Designing a nanobody against a DNA methyltransferase

The target is a Terrabacteria group DNA methyltransferase, possibly just one domain: MDRALAARMLEVVQDIPPGRVATYGDVAARAGSASPRFAGWVLAHLSDETTPWHRVIRADGRLVAALREEQSRRLRTEGVPVDDGRVDLAHYRLRE

The starting nanobody: QVQLQESGGGLVQAGGSLRLSCAASGSVGNIDYMGWYRQAPGKLRELVAAISDEGSAYYADSVKGRFTISRDNAKNTVYLQMNSLKAEDTAVYYCNAFIDTDDDIIDYWGQGTQVTVSS

Co-folded model of the target and the binder:
Amino acid sequence: MDRALAARMLEVVQDIPPGRVATYGDVAARAGSASPRFAGWVLAHLSDETTPWHRVIRADGRLVAALREEQSRRLRTEGVPVDDGRVDLAHYRLRE
Amino acid sequence: QVQLQESGGGLVQAGGSLRLSCAASGSVGNIDYMGWYRQAPGKLRELVAAISDEGSAYYADSVKGRFTISRDNAKNTVYLQMNSLKAEDTAVYYCNAFIDTDDDIIDYWGQGTQVTVSS
């Protein structure tokens, strides 16, 4: 497995500003990968306490069920509304 | 729901070897990644190794060259061959299965198996 790609994915996540979100597919694409699956694994298993993993969500705007309560709390603190475990990607998705 | 059962832990002398196994059962579809974590007393749980459903492996630096992860997809089982064991390898070892479904991303964890390396 590609350690350099994992590091690039974590860097992409660190660069997501508060008040914005990205999808797992966005993280993968910006890191030069076609694998949202690997991005999901990297965030779940290689994040540390400084990684803003809460800013990464599923392609349909839903939060990961196991993380939903804490992820919602962090996102709301940053001004991102969460309604029934979903974020409005049209308004809050990281552009460019 | 997926359940993970670890086996193969125990007491071993430094320089020795152990092989851990972990079988997944239940409502098991495709498991995208399987892996091993460990936790020593007073420390955070740390990744040891992981392997994709295509056989691509990831290792922590502390075990690289000494440990080998493998999996048997037909049996939904992951293995950890642990060679050249050191006292620092003493920990509870946890099996993990990572599943990305259409509806969610799910981690499953085993109950753990103790590995103790004595000098």

The site spans target helix residues, including R3, Y24, R37, F38, W41 and H45, and loop residues such as R58 and V64. Every structure and binding outcome here comes from computation, with nothing measured.

Both chains are numbered sequentially, and residues belong to the nanobody unless marked as the target's. Each candidate edits the baseline, the best design so far.

1. What does A50S/N96G/F98Y/D104N do? Result: It is expected to hurt greatly. In the baseline, A50 and F98 touch target W41, and N96 hydrogen-bonds to target H45. New hydroxyls may suit that aromatic patch poorly, but no reliable pose emerges to check this.

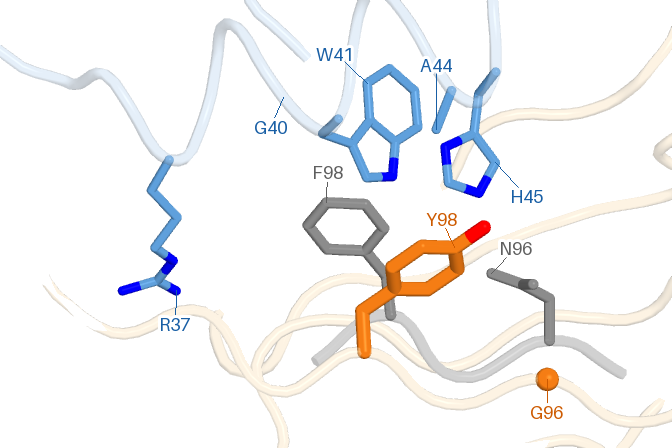
F98Y/N96G near target W41 and H45, with old side chains gray, new ones orange and target residues blue. Only one of the repeated predictions is pictured each time, with dashes for its possible hydrogen bonds; some don't hold up in repeat predictions, and the text doesn't count them.

2. How does Y33V/Y58S/N96L/D104I fare? Result: By the model, it is far less likely to bind. Its placement is uncertain, perhaps because two rings are gone: Y33 against target F38 and W41, and Y58 against target M1, R3 and L46.

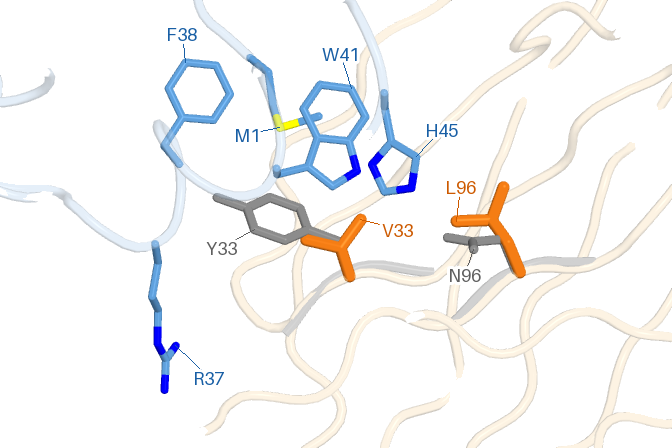
Y33V/N96L on the baseline pose, near target F38, W41 and H45.

3. What follows from Y33N/Y58F/D102V/D104Q? Result: The predicted effect is negative. The nanobody docks differently, with N33 hydrogen-bonding to the backbone of target G25 and A34, and F58 meeting target G32. Q104 loses the contact with target A65.

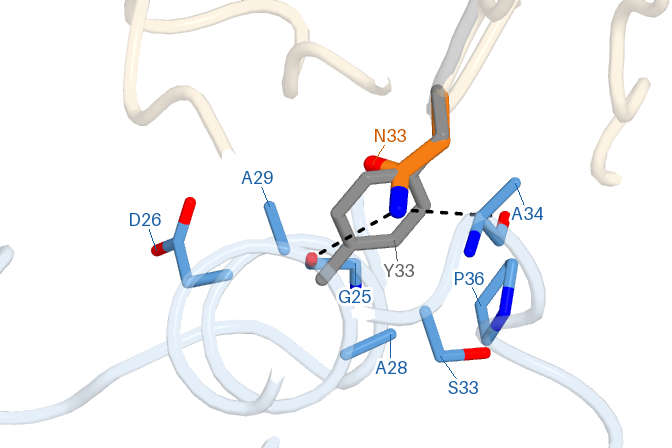
Y33N near target G25, A34 and P36, with the old binder overlaid on the new pose.

4. What about D32H/Y33Q/I105M? Result: Predicted binding is much weaker, with no dependable pose. In CDR1, the edits remove an acid paired with target R37 and a ring against target W41, and either loss could matter.

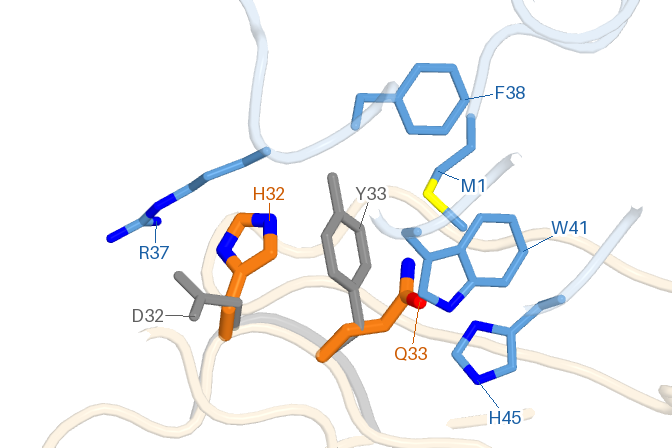
Y33Q/D32H on the baseline pose, near target R37, F38 and W41.

5. Does S56A/Y58V/D103S/D104R help or hurt? Result: It is expected to hurt badly, and the docking is unresolved. Alanine lacks the hydroxyl that bonded to target M1's backbone, valine offers less surface than Y58, and a less acidic CDR3 may suit target R58 poorly.

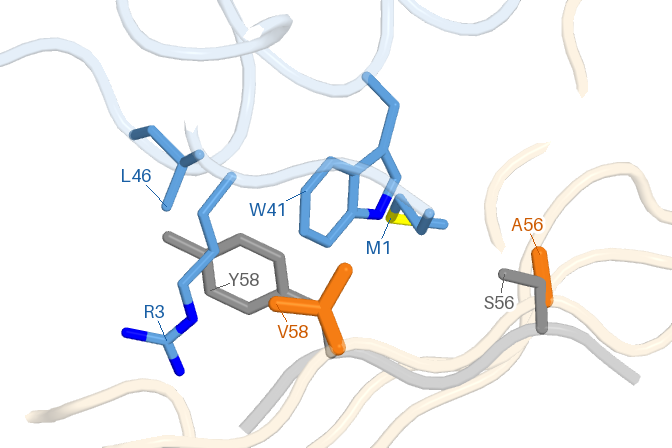
Y58V/S56A near target M1, R3 and L46.

6. What happens with Y33Q/S56Y/Y58Q? Result: The predicted effect is strongly negative, and no convincing complex emerges. Flexible, polar glutamines probably cannot replace the flat rings lying against target M1, F38, W41 and L46.

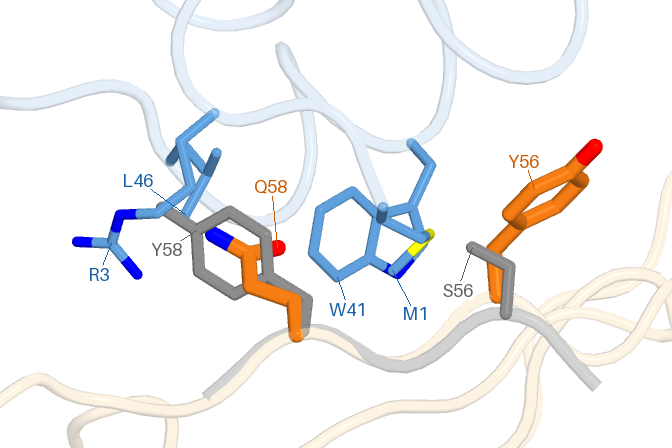
Y58Q/S56Y on the baseline pose, near target M1, R3 and L46.

7. How does A57L/F98M/D107G compare? Result: The model makes binding far less likely and cannot settle on a pose. F98 lay against target G40, W41, A44 and H45, while D107 hydrogen-bonded to that histidine, so two edits may undermine one patch.

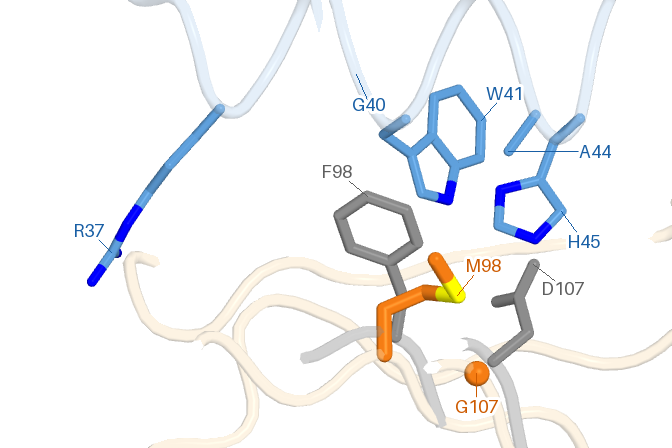
F98M/D107G on the baseline pose, near target W41, A44 and H45.

8. What does V28I/D103E/I105F do? Result: It is predicted to bind more tightly and becomes the baseline. In CDR3, F105 keeps target Y24 and V64 and takes over target G40 from F98, suggesting that a ring fills this space well. E103 gains a backbone-to-backbone hydrogen bond with target A65, while I28 makes no lasting contact. No edit can be credited alone.

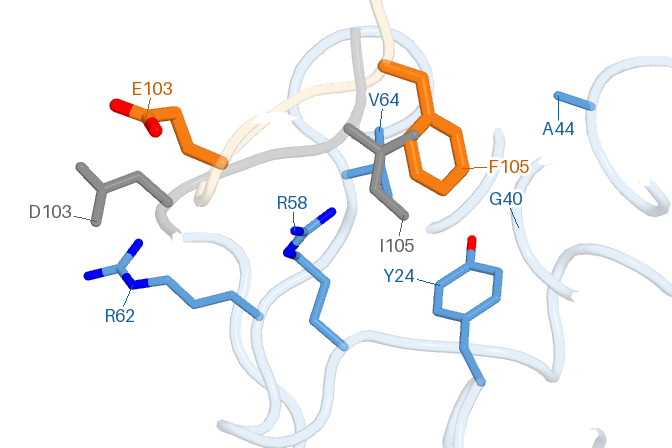
I105F/D103E near target Y24, G40, R58 and V64.

9. What about T101D/D104N/F105M? Result: Predicted binding is about unchanged, so the baseline stays. Methionine, also hydrophobic, reaches the same target residues as F105. N104 retains the hydrogen bond to target A66, and D101 keeps a backbone bond to target R58.

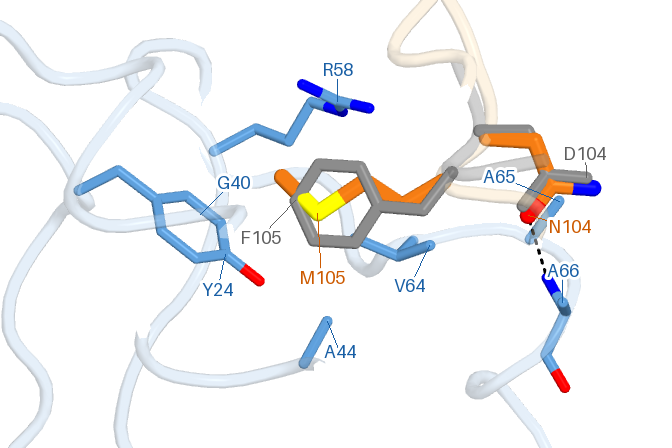
F105M/D104N near target Y24, V64 and A66.

10. How does N96T/D102V/D107G fare? Result: It is expected to hurt severely, leaving no trustworthy pose. Glycine removes the side chain at a position bonded to target H45. D102 held target R58 through its backbone, so valine might act through charge or loop shape.

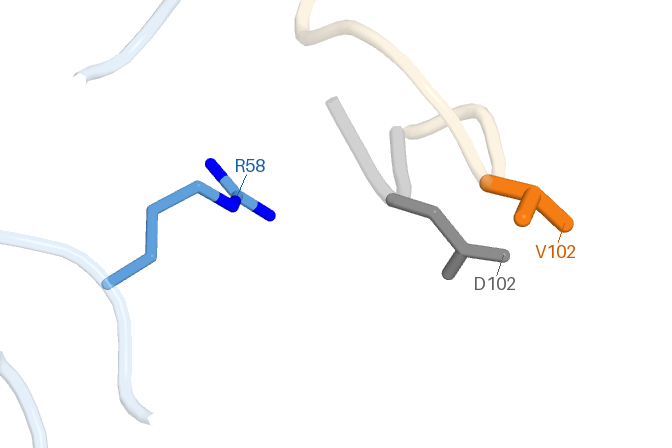
D102V on the baseline pose, near target R58.

11. What follows from A50L/A57L/Y58D/Y59L in CDR2? Result: The candidate is predicted to bind more weakly. L50 still meets target W41, but the short, charged D58 gives up tyrosine's packing against target W41 and L46, a plausible cost. Position 59 also loses its backbone bond to target R3.

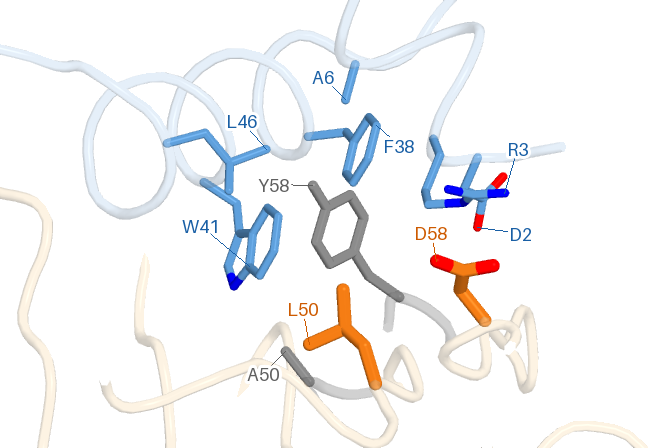
Y58D/A50L near target R3, W41 and L46.

12. Does D100E/E103D/I106T help or hurt? Result: The predicted effect is roughly neutral, and the edits are not kept. Position 100 loses its salt bridge to target R58, but D103 now rests against that arginine and bonds to it through the backbone, perhaps compensating.

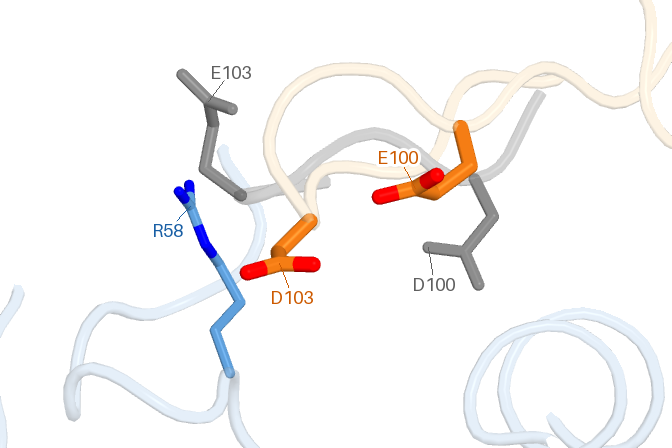
E103D/D100E near target R58, with the old binder overlaid on the new pose.

13. What happens with Y33R/D104G/F105Y? Result: Binding is much less likely, by the model. Arginine brings charge where Y33 met target F38 and W41, glycine removes a side chain beside target A65, and tyrosine adds a hydroxyl near target V64. Without a reliable pose, the cause remains open.

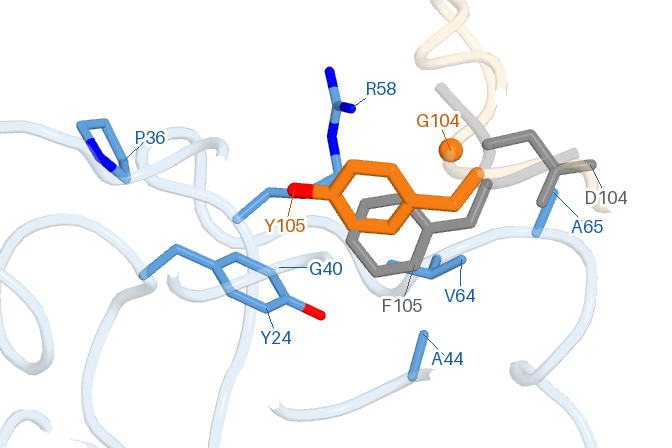
F105Y/D104G near target Y24, V64 and A65.

14. How does A50W/E103W/D104W compare? Result: The predicted effect is large and negative, with docking uncertain. Tryptophans may crowd places where smaller residues met target W41, A65 and A66.

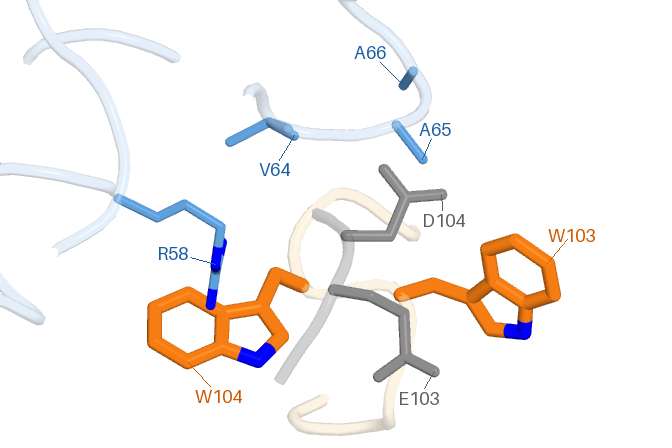
D104W/E103W on the baseline pose, near target R58, A65 and A66.

15. What does Y33F/D100M/T101D/D104L do? Result: It is expected to hurt. F33 preserves the aromatic packing, so the cost may lie in CDR3, where nonpolar M100 and L104 lose a salt bridge to target R58 and a hydrogen bond to target A66, respectively.

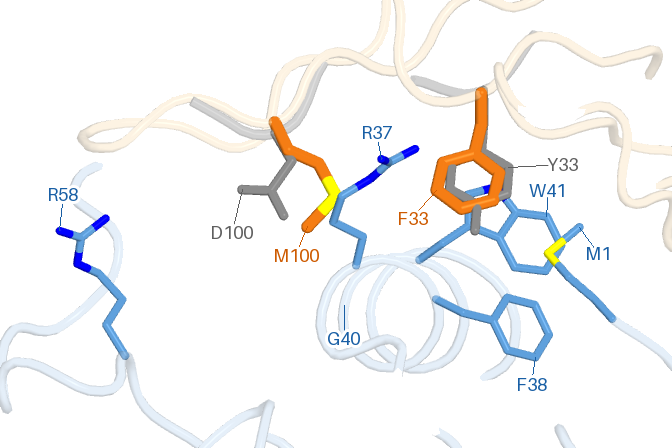
Y33F/D100M near target R37, W41 and R58.

16. What about Y58W/F98S/E103F/D104P? Result: Much weaker binding is predicted. W58 still touches target R3 and L46, and F103 finds target Y24 and P36. However, S98 offers only a hydrogen bond to target H45, and Y33 and Y37 lose packing against target F38 and H45, respectively. These central losses may outweigh the new contacts.

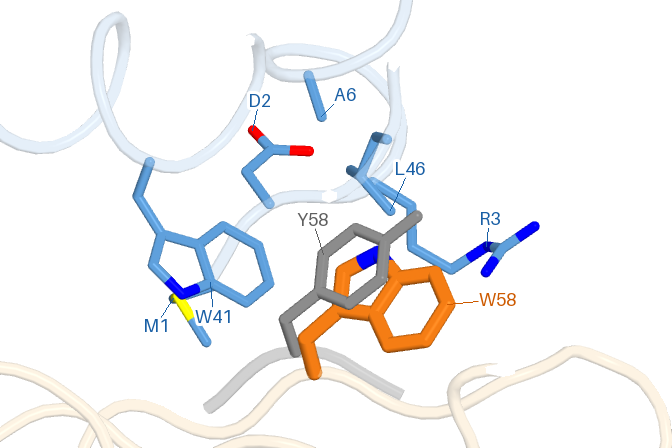
Y58W near target M1, R3 and L46.

17. How does A57T/D100E/T101D/I106T fare? Result: The model finds it more likely to bind, and it becomes the baseline. The backbones of T57 and target M1 form a hydrogen bond, and S56 regains its bond there. E100 leaves target R58 for target R37, while D104 now forms a salt bridge with target R58. D101 and T106 have no stable contacts. The three CDR3 edits each appeared in neutral candidates, which hints at A57T without isolating it.

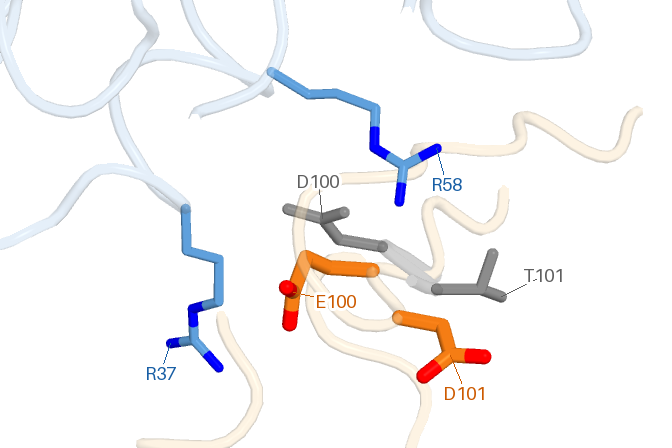
D100E/T101D near target R37 and R58.

18. What follows from N30T/D101T/D104N/F105M? Result: It is expected to hurt greatly. N104 cannot keep the salt bridge to target R58, and M105 loses target R37, while T30 and T101 make little or no contact. D104N/F105M was tolerated in candidate 9, possibly because that baseline's D104 had no salt bridge to lose.

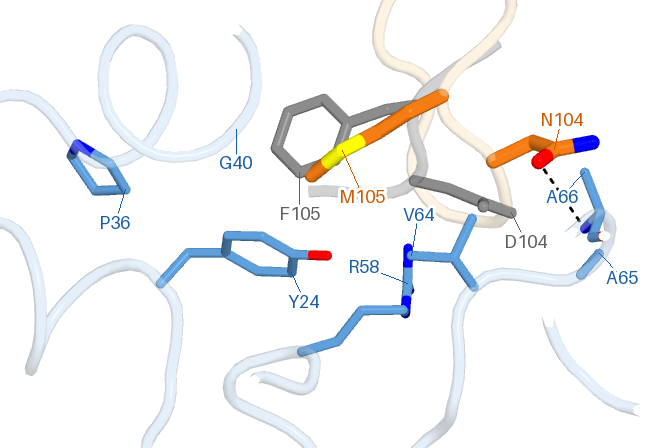
F105M/D104N near target Y24, R58 and V64.

The best design is candidate 17, which carries V28I/A57T/D100E/T101D/D103E/I105F/I106T. Its interface is confidently modelled, and it is predicted to be far more likely to bind than the starting nanobody: QVQLQESGGGLVQAGGSLRLSCAASGSIGNIDYMGWYRQAPGKLRELVAAISDEGSTYYADSVKGRFTISRDNAKNTVYLQMNSLKAEDTAVYYCNAFIEDDEDFTDYWGQGTQVTVSS

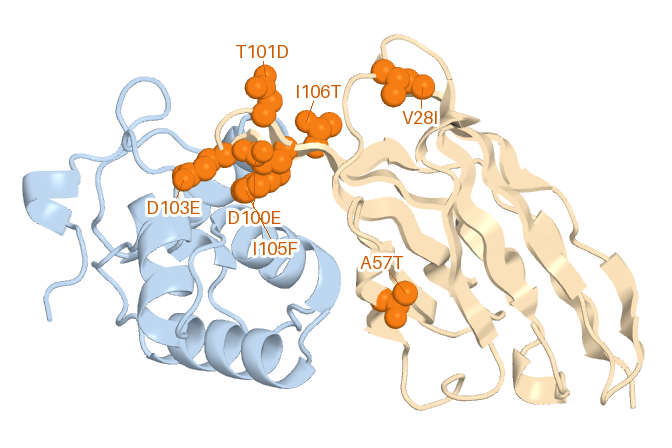
The final complex, with the target pale blue, the binder pale orange and side chains changed from the start as orange spheres.

For this target, the predictions favor an aromatic core: Y33 against target F38 and W41, Y58 against target M1, R3 and L46, and F98 across target G40, W41, A44 and H45. Every candidate that edited these fared worse, though always alongside other edits. They also favor a small A50 beside target W41 and a sizeable hydrophobic residue, such as F105, against target Y24 and V64.

Around that core, the favored design pairs acids with arginines: D32 and D53 with target R37, D61 with target R3, and D104 with target R58. S56 and T57 hydrogen-bond to target M1, and Y37 and D107 to target H45. The predictions argue against replacing core rings with small or polar side chains, stripping acids from CDR3, or assuming that an edit tolerated on one baseline will suit the next.